User: The target is a CheW-like domain-containing protein from Cyanophyceae: MQVKSLTAYKFHSSQIVYLEYENARLYGEVIEFVESRQVCWVRPLILAVPAIGSDLLPLISLENLTLYDLRQGADLLLPACLFQEAIDSEVIPLLVELNNPETQLVSKADTHQQLRHFINQVWEAYKSEFQAS

The starting nanobody, numbered sequentially like the target, is: QVQLQESGGGLVQAGGSLRLSCAASGSTSNILAMGWYRQAPGKEREFVATILITGSTKYADSVKGRFTISRDNAKNTVYLQMNSLKPEDTAVYYCAVARRPLMMEEGYYDYWGQGTQVTVSS

Predicted structure:
């Protein structure tokens, strides 16, 4: 039995998801999925960016990533198609590193700037792809 | 095209209450979120509250417990009930509507009202 493209994107509250763009990943928690508009309200957790001069994806090692703690930042309303389900084995080590008291975290202001930059890049790419069709 | 008409601003003593209204008209069938922002003299515009078409809400920390956003879906009208007002709440309050996805606190709303003055005296 084949069910091709009959299922719109579907996410559940509290589900952990990620958005990947140019080897960086934004991880977040779904607060609400607005099915009628195919939009997710996502509360960000982590932005993981490959370090300058490091190998690209797959993201294998923590020392090759810059981690931004987004847990006190802005919430997102973005198209559901931008997100994928996150696997616990991907997310848990990142959260452990963010909570490590020996980890030197990026400042709140720099983190907010990085999130804004990332979302703007994603949005511009998203608009171009759908407008060009 | 969405047109926004705000009302309910005015002068009130500290500790008092005001209720702002914002009626949306025009192409309203695909509104995703409605919200309120404010701008005090000499400051940047700041987020106050938003409500999604589902009724879910988000508030700025500075107004939680004092302000309540709500909507009347039949009238495409959003309300901001402001209680326990403080002089710090003095600002021009702007209604905003989004039909597109956004960062909630960043003000990427598609349409904005003209603003209504709220003044809270000591």
């Amino acid at each position: 039995m084949q069910v091709k493209s009959l299922t719109a994107y579907k996410f559940h509250s509290s589900q952990i998801v990620y958005l990947e763009y140019e080897n960086a990943r934004l991880y977040g928690e779904v607060i609400e999925f607005v099915e009628s508009r195919q939009v997710c309200w996502v509360r960000p957790l982590i932005l993981a960016v490959p370090a300058i001069g490091s190998d690209l994806l797959p993201l294998i090692s923590l020392e090759n990533l810059t981690l931004y703690d987004l847990r006190q930042g802005a919430d997102l309303l973005l198209p559901a198609c931008l997100f994928q389900e996150a696997i616990d084995s991907e997310v848990i080590p990142l959260l452990v590193e963010l909570n490590n008291p020996e980890t030197q975290l990026v400042s709140k202001a720099d983190t907010h700037q990085q999130l804004r930059h990332f979302i703007n890049q994603v949005w511009e790419a998203y608009k171009s792809e759908f407008q060009a069709s | 095209q969405v047109q926004l008409q705000e009302s309910g601003g005015g002068l009130v003593q500290a500790g008092g209450s005001l209720r702002l209204s914002c009626a949306a008209s025009g192409s309203t069938s695909n509104i995703l979120a409605m919200g309120w922002y404010r701008q005090a003299p000499g400051k940047e515009r700041e987020f106050v509250a938003t409500i999604l078409i589902t009724g879910s809400t988000k508030y700025a920390d500075s107004v939680k417990g004092r302000f309540t956003i709500s909507r009347d879906n039949a009238k495409n009208t959003v309300y901001l009930q402001m209680n326990s007002l403080k002089p710090e709440d003095t600002a021009v309050y702007y209604c905003a509507v989004a039909r597109r996805p956004l960062m909630m606190e960043e003000g990427y709303y598609d349409y904005w009202g003209q603003g209504t003055q709220v003044t809270v005296s000591s």

Model: All structures and binding effects here are predictions, not measurements, and may be mistaken.

User: The first trial makes L32W and L102K. Binder Leu32 rests on target Arg37 and Val39, while Leu102 lies against target Leu77, their backbones hydrogen-bonded. Would this tighten or loosen the grip?

Model: Loosen it greatly, by prediction. No reliable pose emerges. Tryptophan may be too bulky, or lysine's charge may not suit a nonpolar neighbor. The starting design remains the template, the best so far, on which changes are made.

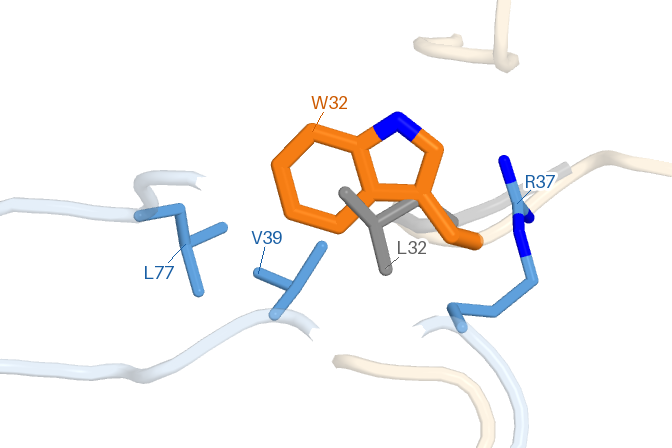
L32W overlaid on the template's pose near target Arg37, Val39 and Leu77, with the old side chain gray, the new one orange and the target blue. Dashes in these pictures mark polar contacts in a single prediction; the text goes by what most predictions agree on, which may be fewer bonds.

User: Binder Leu52 touches target Leu77, and Met103 meets target Leu76, Leu115 and Ile119. With L52K and M103H, does the binder become less sticky?

Model: Yes, it is predicted to be far less sticky, and its placement is uncertain. Both changes put polar groups against hydrophobic residues, so either could be responsible.

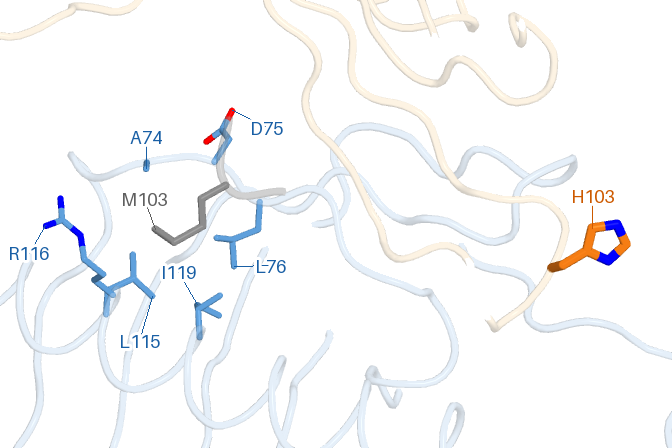
M103H overlaid on the template's pose near target Leu76, Leu115 and Ile119.

User: How would T54K and R99D change the interaction? Binder Thr54 hydrogen-bonds to target Glu32 and touches Val34; binder Arg99 has no consistent contact.

Model: They would weaken it sharply in the model, leaving no dependable pose. Lysine may be too long to replace threonine despite the nearby acid, or the charge reversal at 99 may disturb CDR3.

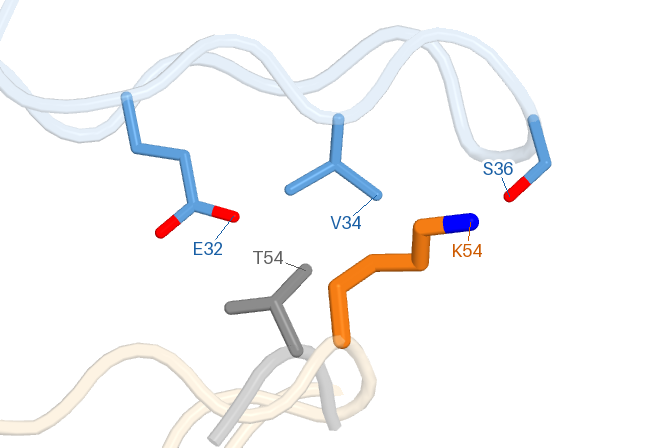
T54K beside target Glu32, Val34 and Ser36.

User: Binder Met104 touches target Trp41, Asp75 and Leu77, and Tyr108 hydrogen-bonds to target Asn120. Would M104I with Y108S tighten or loosen the grip?

Model: Neither, the prediction suggests, so the template stays. Ile104 keeps those contacts and the backbone bond to Asp75, Ser108 loses Asn120, and binder Leu52 gains Trp41. Another hydrophobic residue seems acceptable at 104, and the Asn120 bond looks dispensable.

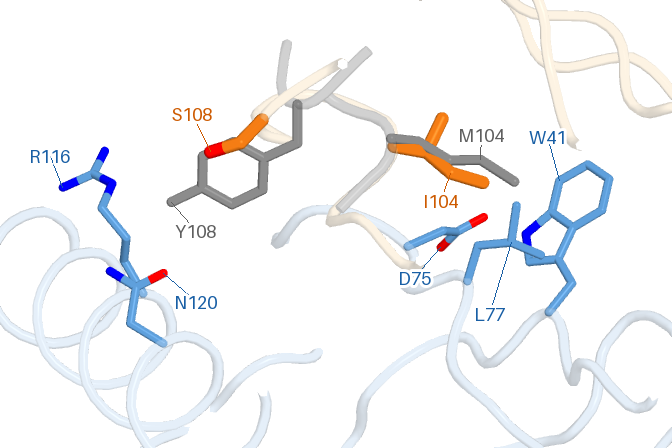
M104I and Y108S with target Trp41, Asp75, Leu77 and Asn120.

User: With L52I and Y108H, does the binder become less sticky? Leu52 sits against target Leu77, and Tyr108 bonds to target Asn120.

Model: No, it is predicted to become stickier, and this is the new template. Ile52 rests on target Trp41, His108 only grazes Asn120, and binder Glu105 takes over from Glu106 in bonding to target His112. Isoleucine's branching may fit the tryptophan ring better, though neither change is tested alone.

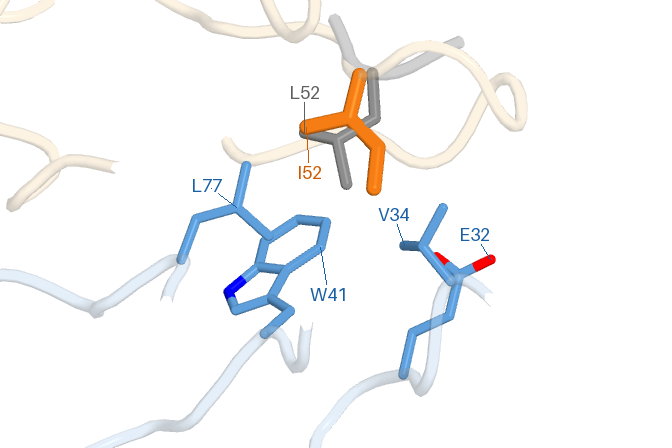
L52I among target Glu32, Val34, Trp41 and Leu77.

User: Binder Ile52 now touches target Trp41, and Leu102 pairs backbones with target Leu77. How would I52L and L102Y change the interaction?

Model: They would be expected to weaken it greatly. Both new residues lean on Leu77 and the backbone pairing survives, but the binder shifts, breaking the bonds from Asn30 to target Arg37 and from Thr54 to target Glu32. That shift may explain the cost.

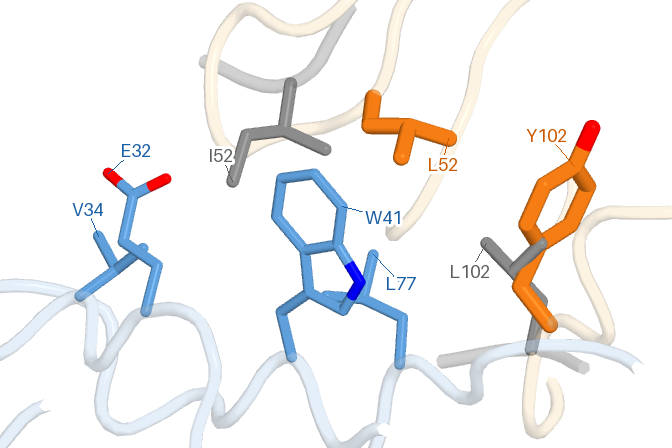
I52L and L102Y with target Glu32, Val34, Trp41 and Leu77.

User: Would M103I and E105D tighten or loosen the grip? Met103 contacts target Leu76, Leu115, Arg116 and Ile119. Binder Glu105 bonds to target His112 and forms a salt bridge with Arg116.

Model: Likely neither, as modelled, and the template is unchanged. Ile103 retains Leu76 and Ile119, while the shorter Asp105 trades its partners for target Ala74. Binder Glu106 picks up the Arg116 bridge, perhaps compensating.

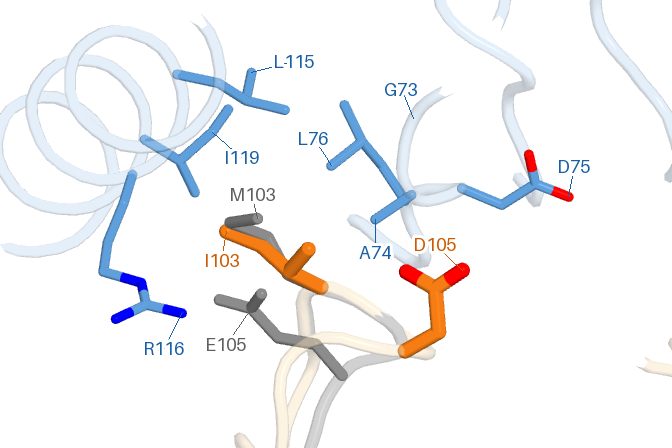
M103I and E105D near target Ala74, Leu76, Arg116 and Ile119.

User: Binder Leu32 touches target Arg37 and Leu77, and Ile52 touches target Trp41. Do L32I and I52L make the binder less sticky?

Model: Yes, less sticky by prediction. Ile32 keeps only Leu77, and Leu52 merely brushes its neighbors. These residues are isomers, so shape probably matters here beyond hydrophobicity.

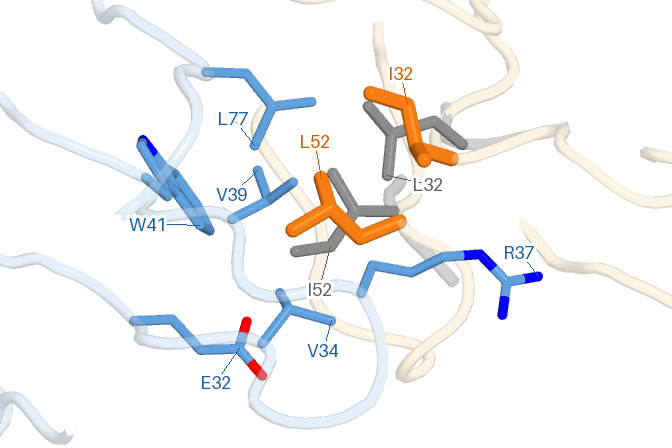
L32I and I52L near target Arg37, Trp41 and Leu77.

User: How would I53T and T54W change the interaction? Ile53 lies against target Val34 and Arg37, while Thr54 touches Val34 and bonds to target Glu32.

Model: They would weaken the computed interaction severely, with no trustworthy pose. Tryptophan may crowd a site suited to a small hydroxyl-bearing residue, and threonine at 53 offers less nonpolar surface.

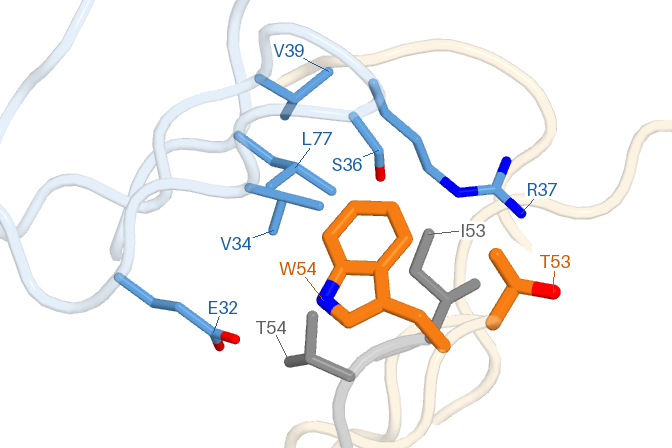
I53T and T54W near target Glu32, Val34 and Arg37.

User: Binder Ser56 bonds to target Glu32, and Lys58 forms a salt bridge with target Asp75, close to the positive Arg43. Both touch target Trp41. Would S56V and K58L tighten or loosen the grip?

Model: Loosen it greatly, the model suggests. Both still reach Trp41, and Val56 touches Glu32, but the hydrogen bond and salt bridge vanish. Those losses apparently outweigh any relief from repulsion by Arg43.

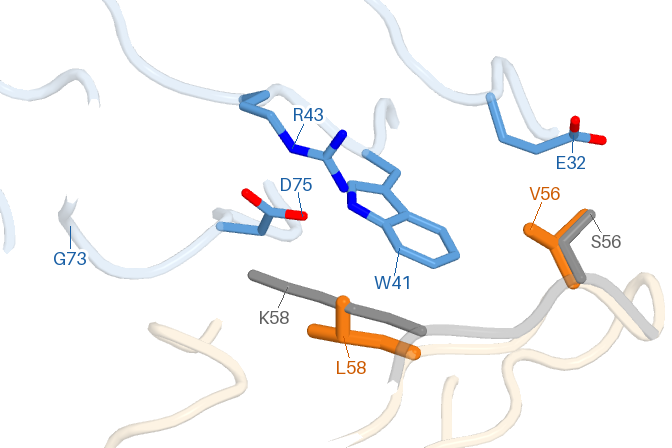
S56V and K58L with target Glu32, Trp41, Arg43 and Asp75.

User: With S56Y and L102M, does the binder become less sticky? Ser56 meets target Glu32 and Trp41, and Leu102 bonds to the backbone of target Leu77.

Model: Yes, far less sticky in the prediction. Met102 keeps the backbone bond and rests on Leu77. Tyr56 touches Trp41, but neither it nor binder Thr54 bonds to Glu32, and binder Lys58 loses its packing against target Trp41 and Asp75. The large ring plausibly disrupts this cluster.

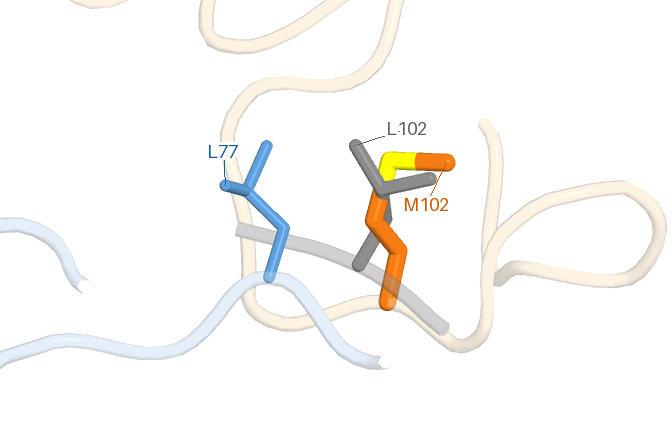
L102M beside target Leu77.

User: Binder Thr57 only skims target Trp41, whereas Lys58 lies on it and pairs with target Asp75. How would T57V and K58N change the interaction?

Model: They are predicted to weaken it greatly, and no clear pose results. Asparagine lacks lysine's reach and charge, a likely cause, though Val57 could contribute.

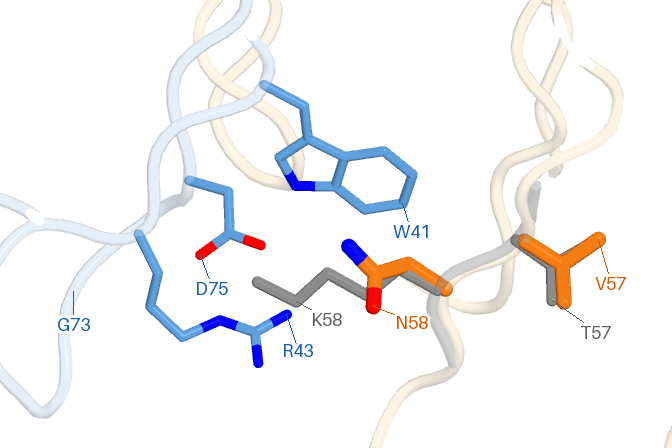
T57V and K58N overlaid on the template's pose near target Trp41, Arg43 and Asp75.

User: Would P101Y and E105W tighten or loosen the grip? Pro101 nestles against target Leu78, Pro79 and Trp123, and Glu105 engages target His112 and Arg116.

Model: Loosen it, by prediction. Tyr101 touches target Leu78, Ile119 and Trp123 and bonds to Asn120, but Trp105 finds no lasting partner. Binder Thr54 and Ser56 also lose their bonds to target Glu32. The polar losses may outweigh the ring's gains, even with binder Glu106 taking over Arg116.

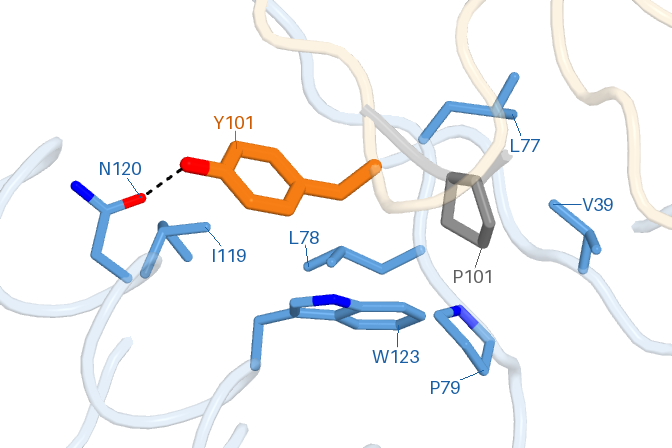
P101Y among target Leu78, Pro79, Ile119, Asn120 and Trp123.

User: Binder Ile53 rests on target Val34 and Arg37, and His108 hardly reaches target Asn120. With I53E and H108Y, is the binder less sticky?

Model: No, it is modelled as stickier, and both changes enter the template. Glu53 forms a salt bridge with Arg37 and a hydrogen bond with target Ser36, while Tyr108 regains the Asn120 bond. Binder Pro101 moves onto target Leu77, and Leu102 onto target Leu78. An acid plausibly complements Arg37, although the tyrosine may share the credit.

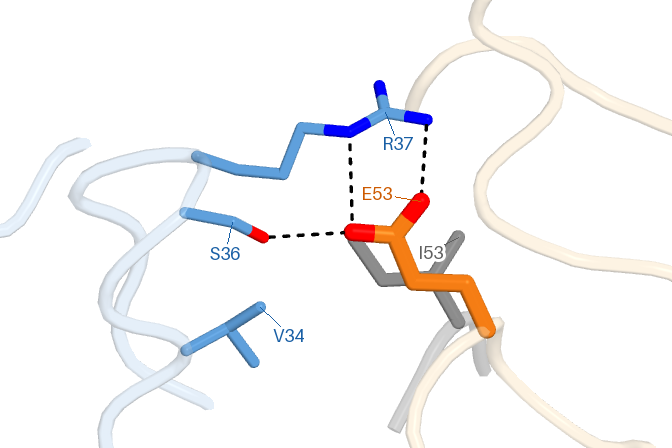
I53E beside target Val34, Ser36 and Arg37.

User: How would N30I and R100I change the interaction? Asn30's backbone bonds to target Arg37, and Arg100 touches target Val39 and Trp123.

Model: They likely wouldn't change the predicted binding, so the template holds. Ile30 scarcely meets Arg37, but the backbones of binder Ser29 and Ile31 bond to it instead. Ile100 adds target Leu77 and Pro79, while binder Pro101 and Leu102 lose some packing. Gains and losses seem to cancel.

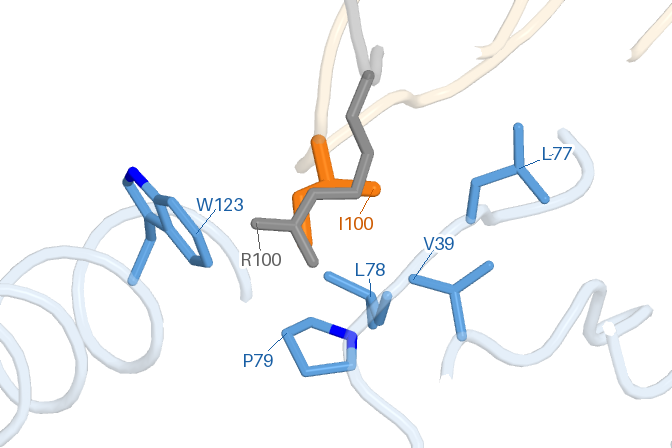
R100I near target Val39, Leu77, Pro79 and Trp123.

User: Binder Leu102 now contacts target Leu78, Ile119 and Trp123, and Tyr108 bonds to target Asn120. Would L102I and Y108L tighten or loosen the grip?

Model: Loosen it, according to the model. Ile102 keeps its backbone bond to target Leu77 but leans on that residue instead of its former partners, and Leu108 cannot make tyrosine's bond. Leaving the Trp123 patch may be the greater cost, since losing Asn120 is tolerated in earlier trials.

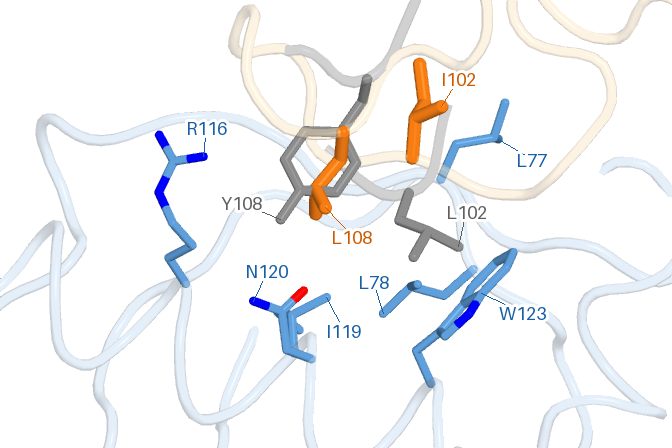
L102I and Y108L with target Leu77, Leu78, Asn120 and Trp123.

User: With A33L and L102Y, does the binder become less sticky? Ala33 has no regular target contact, while Leu102 sits on target Leu78, Ile119 and Trp123.

Model: No, it is predicted to be stickier, and becomes the template. Tyr102 keeps the backbone bond to target Leu77, hydrogen-bonds to Trp123 and lies against target Trp123 and Phe130. Binder Arg100 switches to bonding with target Ser133 and the Leu77 backbone. Leu33 makes no stable contact, so any contribution is probably indirect. Unlike in its trial with I52L, the tyrosine reaches aromatic partners, suggesting that its value depends on the surrounding binder residues.

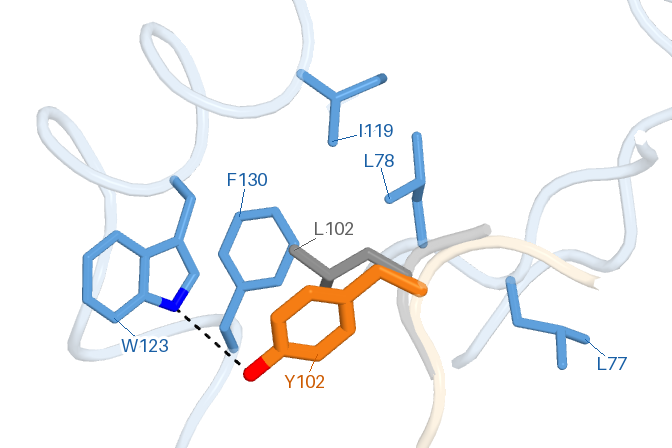
L102Y among target Leu77, Trp123 and Phe130.

User: In this template, Asn30 just grazes target Arg37, as Thr57 does target Trp41. How would N30Q and T57I change the interaction?

Model: They would weaken it, as computed. Gln30's backbone bonds to Arg37, Ile57 stays peripheral, and binder Arg100 loses its bond to target Leu77. These small differences don't clearly explain the result.

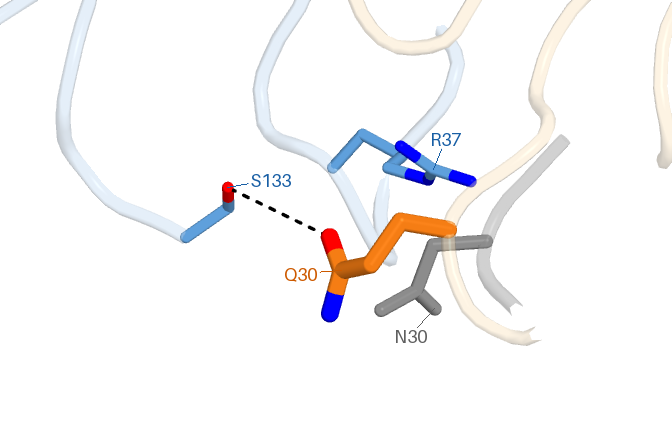
N30Q with target Arg37 and Ser133.

User: Which design comes out best overall?

Model: The one carrying A33L, L52I, I53E and L102Y, with position 108 back at tyrosine. It has a confidently modelled interface and is predicted to bind far better than the start: QVQLQESGGGLVQAGGSLRLSCAASGSTSNILLMGWYRQAPGKEREFVATIIETGSTKYADSVKGRFTISRDNAKNTVYLQMNSLKPEDTAVYYCAVARRPYMMEEGYYDYWGQGTQVTVSS

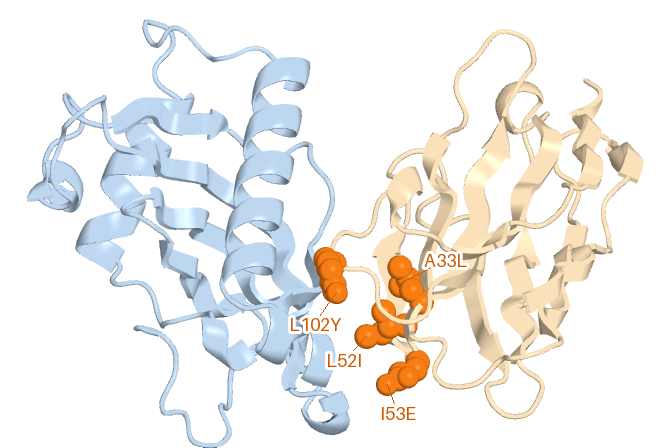
The whole final complex, with the target pale blue, the binder pale orange and side chains that differ from the start as orange spheres.

User: What does this target want from a binder?

Model: The changes come in pairs, so individual preferences are inferred. In CDR2, the predictions favor isoleucine at 52 against target Trp41, an acid at 53 for target Arg37, small hydroxyl side chains at 54 and 56 for target Glu32, and lysine at 58 for target Asp75. In CDR1, they favor keeping Leu32 against Arg37.

In CDR3, they favor backbone pairing from 102 and 104 to target Leu77 and Asp75, with hydrophobic side chains at 103 and 104. Tyrosine suits 102 when it can reach target Trp123 and Phe130, as it does in the design carrying Leu33, Ile52 and Glu53. An acid at 105 or 106 complements target His112 and Arg116.

They argue against bulky residues at 54 and 56, losing the charge at 58, and putting charged or polar groups in place of the hydrophobic ones at 52 and 103.